# Designing a minibinder against a YbjN domain protein

The target is a YbjN domain-containing protein from Miltoncostaea, possibly one domain of a longer chain.

Target sequence: MDDAAPARISAHLEEIGADTERRGDREWVVQVPCTKRGAIGVLLQARERTLLLRAFVVRGPDRAHADVYARLLHKNLAIRDWRFGIDGHGDIYAVADTPLDGLDGDRIDGLLGALSTLVDETFESIVRMGFDVPEGIEFRPPPRMDEAAGRT

Starting 65-residue binder: MSDFLAELDSEERAFFRENRKELLELAKALAEALKTGDEEAMGGMSPEEVDELINFLIYSYLIIP

The target's site combines strand residues Phe56 and Val58, helical Phe123 and Val127, and loops bearing Arg37, Arg59, Asp62 and the stretch from Phe131 to Arg144. All structures and outcomes here are computed, with no experiment behind them. Each variant mutates the incumbent, the best binder so far, and is compared with it.

1. Ser2 to Arg and Phe4 to Lys, in the binder's opening loop, leave the ranking about the same. Arg2 meets the target's Gln31, while Lys4 gives up the phenyl ring's contact with target Pro142. The starting design stays.

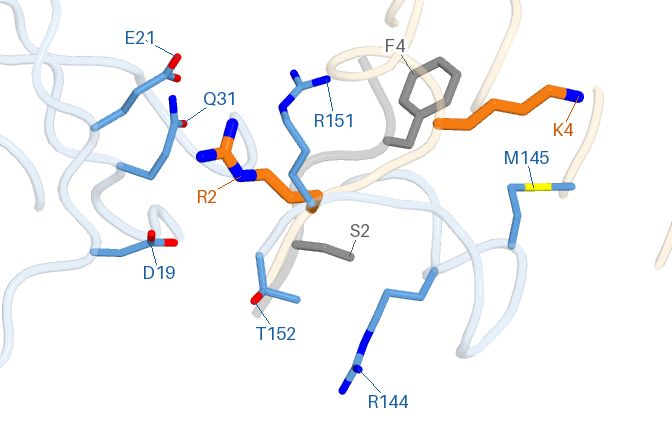
Ser2 to Arg and Phe4 to Lys near target Gln31 and Arg144, with old side chains gray, new ones orange and target residues blue. Each close-up shows one of several predicted models, with close polar atoms joined by dashes; the text goes by what most predictions agree on, which may be fewer bonds.

2. Lys28 to Leu in helix 1, with Glu52 to Lys and Phe56 to Trp in helix 2, ranks about level and is not kept. Leu28 still touches the target's Pro134 but cannot form lysine's salt bridge to Asp132. Trp56 rests against target Pro142, perhaps compensating, and Lys52 finds no partner.

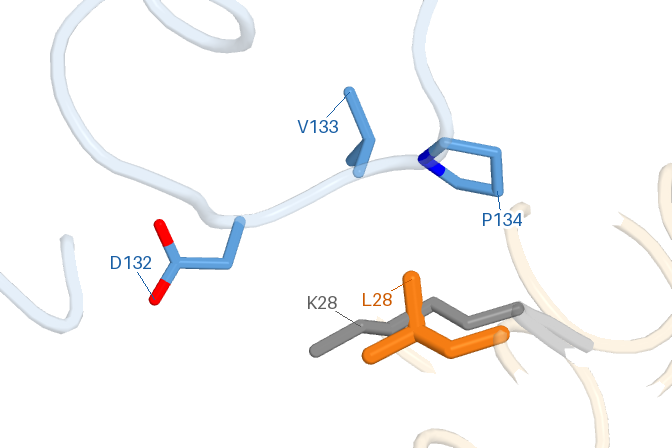
Lys28 to Leu beside target Asp132 and Pro134.

3. Leu8 to Arg in the opening loop, Arg13 to Met in helix 1 and Tyr59 to Val in helix 2 rank worse and are dropped. Only position 59 had steady contacts: tyrosine lay among the target's Arg37, Phe123 and Pro142, hydrogen-bonding to the backbone of Lys36 and Arg140. Valine loses nearly all of this and the pose shifts, making it the likeliest cause.

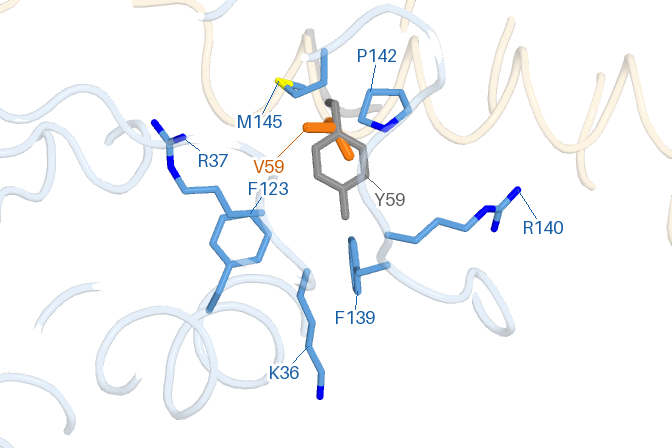
Tyr59 to Val among target Lys36, Arg37, Phe123 and Arg140.

4. Phe56 to Ile and Ile63 to Leu, both in helix 2, are predicted to stabilize the complex, giving a new incumbent. Ile56 makes no steady contact. Leu63 keeps the target's Arg37 and trades Phe123 for its Phe56 and Val58, so leucine's shape may suit this hydrophobic strand surface. Binder Tyr61 also gains a hydrogen bond to the target's Asp132 backbone.

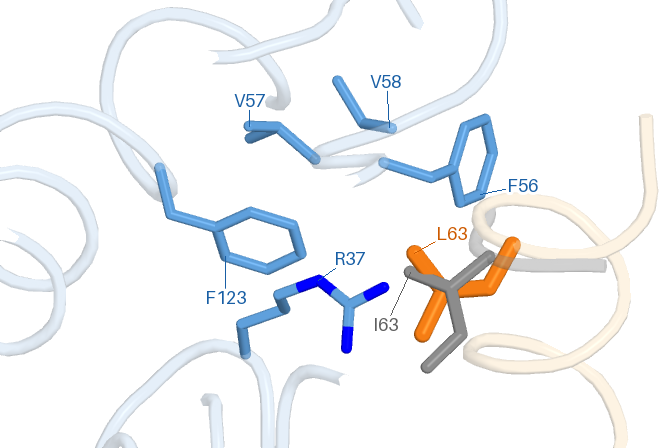
Ile63 to Leu near target Arg37, Phe56, Val58 and Phe123.

5. Phe4 to Pro in the opening loop, with Glu52 to Met and Leu62 to Phe in helix 2, ranks worse and is discarded. Pro4 only grazes the target and Met52 stays clear. Phe62 adds target Val133 and Phe139 to leucine's Phe123, Val127 and Phe131. However, binder Tyr59 loses its bond to target Arg140 and binder Leu63 leaves target Phe56, suggesting that the ring unsettles its neighbors.

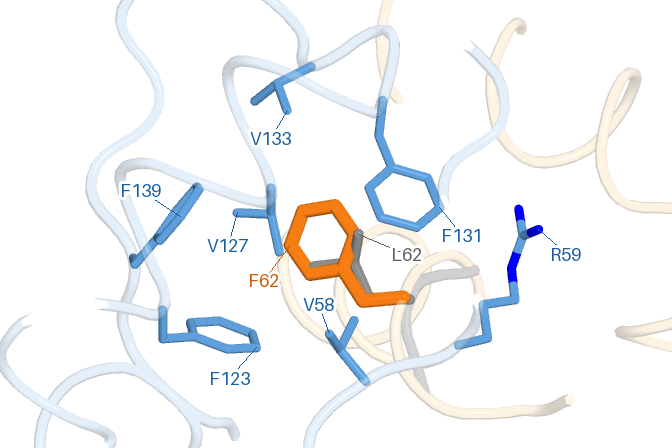
Leu62 to Phe among target Phe123, Val127, Phe131 and Phe139.

6. With Ser2 to Tyr and Leu63 to Lys, the binder is predicted to bind more weakly, so the incumbent stands. Tyr2 gains contacts with target Pro143 to Met145. Lys63 hydrogen-bonds to the target's Arg37 backbone, but abandons its Phe56 and Val58 and brings positive charge close to that arginine, probably a poor exchange.

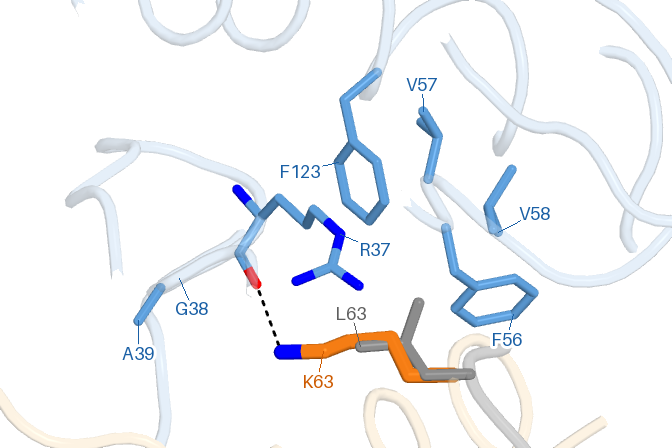
Leu63 to Lys beside target Arg37, Phe56 and Val58.

7. Arg20 to Asp in helix 1 and Asn55 to Thr in helix 2 make little difference and are not retained. Asp20 turns a like-charge encounter with the target's Arg59 into a salt bridge, and Thr55 touches target Pro142. Binder Asp51 loses its salt bridge to target Arg140, which may cancel the gains.

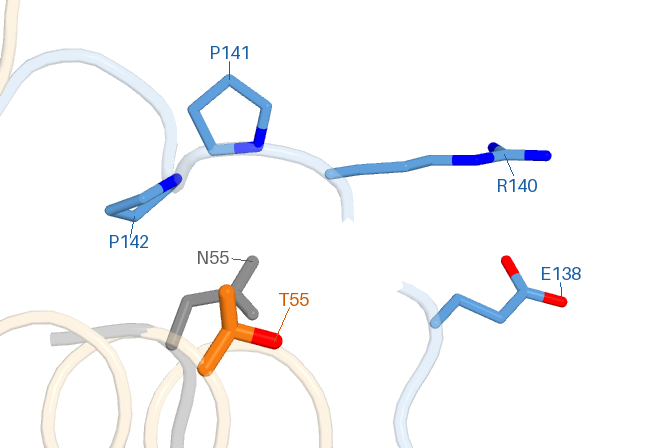
Asn55 to Thr near target Arg140 and Pro142.

8. Ala27 to Lys in helix 1, with Asp51 to Glu and Tyr61 to Leu in helix 2, ranks far worse and is rejected. Lys27 bonds to the target's Asp132 backbone, while Glu51 loses the bridge to Arg140. Leu61 retains the backbone bond to target Arg59 but loses tyrosine's contact with Phe131 and its hydrogen bonds to Asp62 and Asp132. Losing both ring and hydroxyl plausibly costs most.

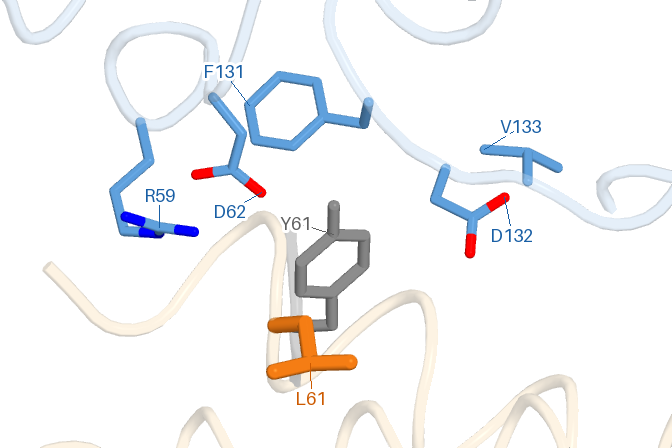
Tyr61 to Leu near target Arg59, Asp62, Phe131 and Asp132.

9. Glu7 to Lys in the opening loop, Leu24 to Ile in helix 1 and Asn55 to Met are predicted to tighten binding, and this variant becomes the incumbent. Lys7 forms a salt bridge with the target's Asp146, while Ile24 loosens contact with Asp132. Where asparagine only brushed the target, the longer, nonpolar Met55 lies along Ile137, Arg140 and Pro142. Either gain could explain the result.

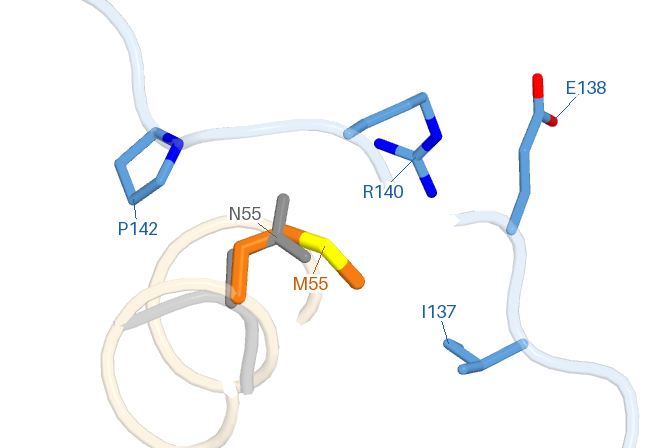
Asn55 to Met beside target Ile137, Arg140 and Pro142.

10. The variant with Met1 to Asp, Arg20 to Tyr and Asp51 to Trp ranks worse and is set aside. The terminal Asp1 has no steady partner, and Tyr20 still touches the target's Arg59. Trp51 replaces the salt bridge to target Arg140 with packing against it and Ile137, while binder Tyr59 loses its bond to Arg140. Disturbing this loop may be the cost.

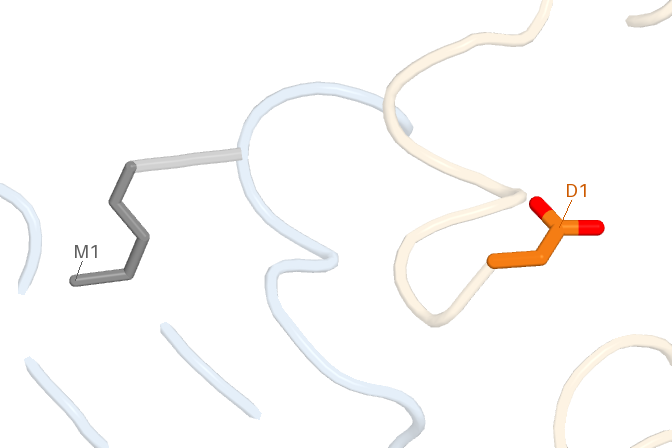
Met1 to Asp, with the old binder laid onto the new pose and no target residue close enough to draw.

11. Glu52 to Ala, Tyr61 to Arg and Leu63 to Tyr are predicted to destabilize the complex greatly, and none is kept. Position 52 had little contact to lose, and Tyr63 keeps leucine's partners while adding target Phe123. Arg61 forms a salt bridge with the target's Asp62, but sits near its Arg59 and loses Phe131, Asp132 and Val133. Charge pairing seems unable to replace the ring.

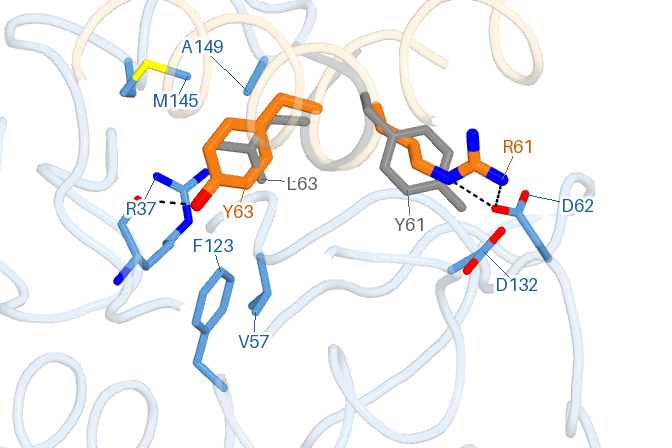
Leu63 to Tyr and Tyr61 to Arg with target Arg37, Asp62, Phe123 and Asp132.

12. Ile56 to Ser and Tyr59 to Leu rank worse, leaving the incumbent in place. Little Ser56 only skims the target's Pro142, which isoleucine had come to rest against. Leu59 keeps Pro142 but loses tyrosine's other packing and its bonds to the backbone of target Lys36 and Arg140. Both losses may contribute.

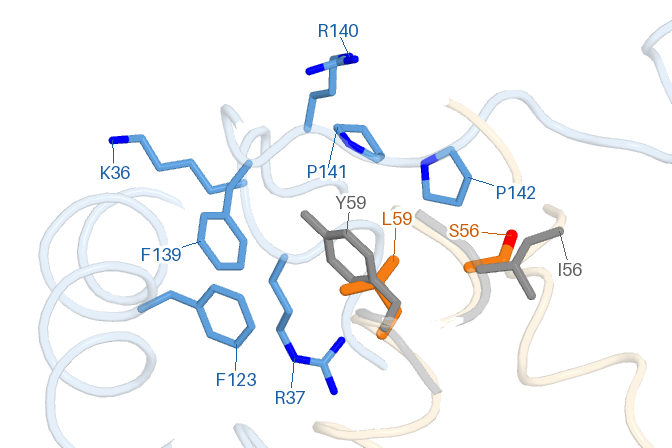
Tyr59 to Leu and Ile56 to Ser near target Lys36, Arg140 and Pro142.

13. Glu25 to Pro and Ala27 to Leu in helix 1, with Leu63 to Glu, rank far worse and are abandoned. Leu27 touches the target's Pro134, while Glu63 leaves its Phe56 and Val58 to pair with Arg59, and the pose shifts. Lost hydrophobic contact is one suspect. Another is Pro25, which removes a like charge near target Asp132 but may distort the helix.

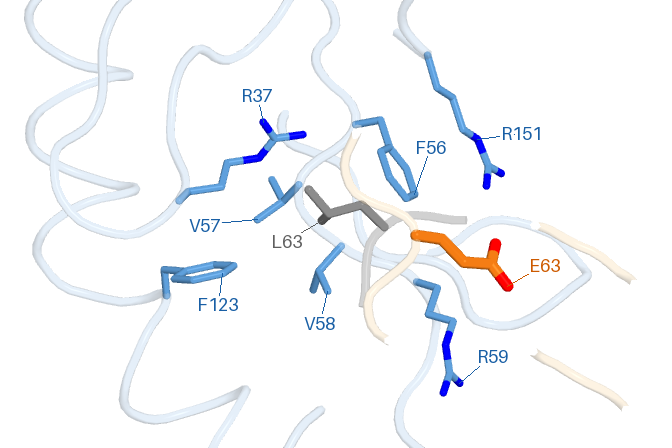
Leu63 to Glu near target Phe56, Val58 and Arg59.

14. Glu25 to Asp and Pro65 to Ala, at the binder's C-terminus, barely move the ranking and are not adopted. Asp25 remains a like charge near the target's Asp132, and Ala65 touches target Phe56 as proline did.

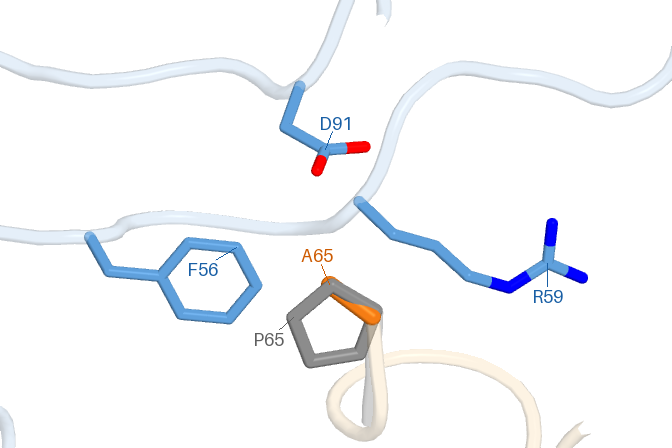
Pro65 to Ala beside target Phe56.

15. Lys7 to Gln and Pro65 to Leu rank better and form the next incumbent. Gln7 trades the bridge to target Asp146 for contact with Arg144 and Met145, including a hydrogen bond to the Met145 backbone. Leu65 extends beyond the target's Phe56 to Arg59 and Asp91, a reach that proline and alanine lack. The credit cannot be divided between them.

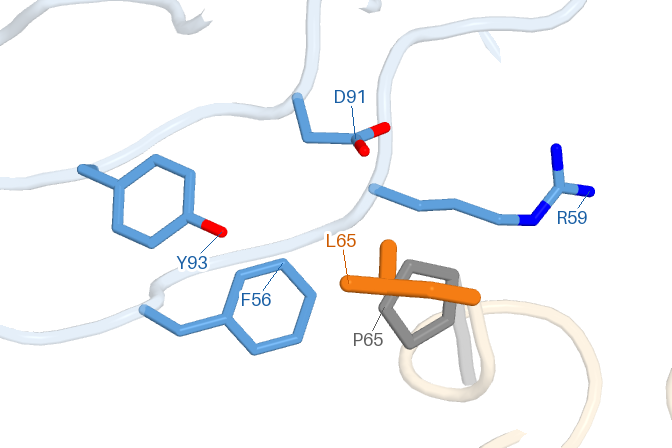
Pro65 to Leu among target Phe56, Arg59 and Asp91.

16. Met1 to Ser, Leu8 to Phe and, in helix 2, Ile58 to Val are predicted to bind more tightly and are carried forward. Ser1 loosens contact with the target's Arg144, Phe8 loses Met145, and Val58 keeps isoleucine's partners, Pro134 and Ile137. Although binder Met55 gains contact with target Ile137, the contacts do not clearly explain the improvement.

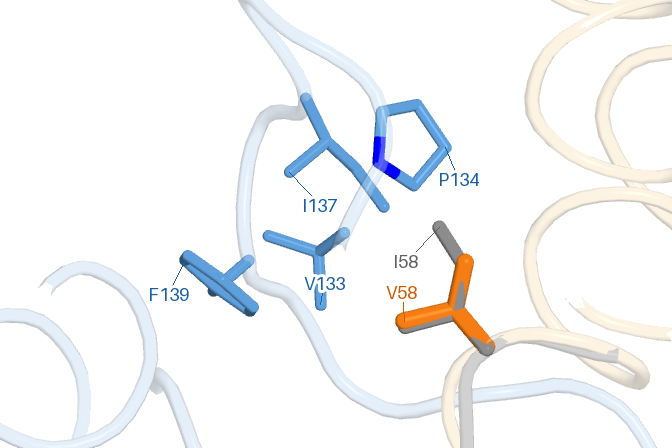
Ile58 to Val beside target Pro134 and Ile137.

17. Glu52 to Asp and Tyr59 to Ser rank about the same, so the incumbent remains. Ser59 keeps only the target's Pro142, losing tyrosine's hydrogen bonds, while Asp52 gains a salt bridge to target Arg140 and binder Asp51 a backbone bond to it. These may compensate, and the result shows that Tyr59 is not indispensable in every setting.

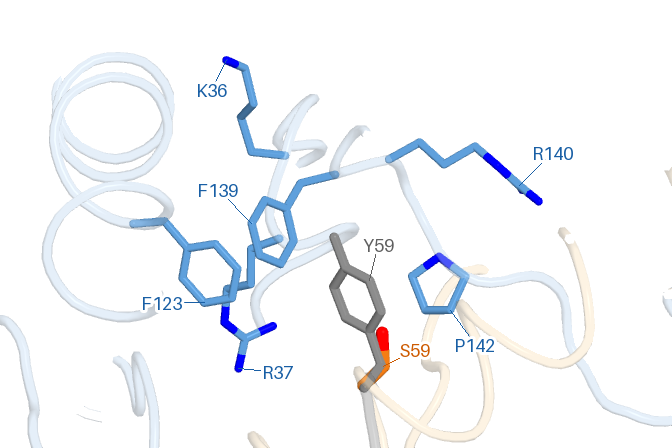
Tyr59 to Ser near target Lys36, Arg140 and Pro142.

18. Phe8 to Leu and Leu62 to Met are predicted to weaken binding and are not kept. Leu8 just grazes the target's Met145. Met62 leaves target Val58 and Phe131 for Val133 and Phe139. Phenylalanine also reached that pair in a variant that ranked worse, suggesting that leucine's compact, branched shape fits better.

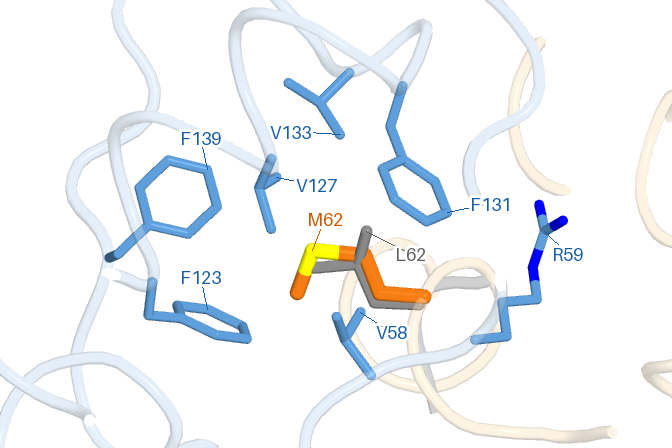
Leu62 to Met among target Val58, Phe131, Val133 and Phe139.

The best design is variant 16, which accumulates the mutations of variants 4, 9, 15 and 16, with Gln replacing Lys at position 7. It ranks far better than the start, and its interface is predicted with confidence.

Final sequence: SSDFLAQFDSEERAFFRENRKELIELAKALAEALKTGDEEAMGGMSPEEVDELIMILVYSYLLIL

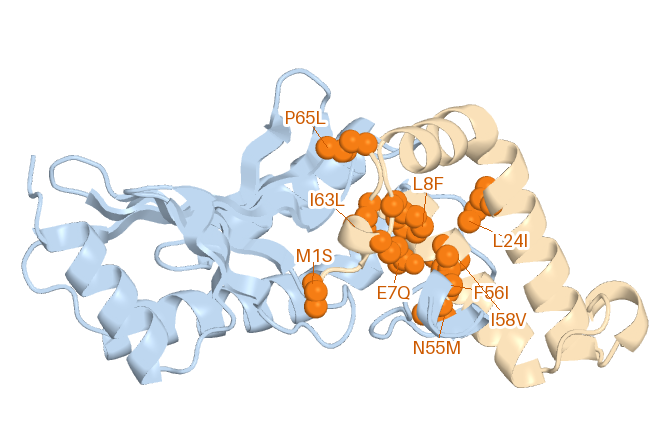
The final complex, with the target pale blue, the binder pale orange and side chains that differ from the start as orange spheres.

The predictions favor an interface carried by the end of the binder's helix 2, although mutations always came in groups, so each preference is an inference. Position 61 suits tyrosine, with a ring against the target's Phe131 and hydrogen bonds to Asp62 and Asp132. Position 62 suits leucine against target Phe123, Val127 and Phe131. Leucines at 63 and 65 cover the target's Phe56.

Along the target's proline-rich loop, the favored binder has nonpolar Met55, Ile56 and Val58, an acid near target Arg140, and Gln7 reaching the backbone of target Met145. Tyrosine is the safest choice at binder position 59, though serine is tolerated alongside Asp52.

The predictions argue against charge at 63, leucine or arginine at 61, phenylalanine or methionine at 62, and valine or leucine at 59. Enlarging Ala27 or putting proline in helix 1 also warrants caution. Above all, they disfavor buying a new salt bridge at the cost of well-fitted aromatic or hydrophobic contact.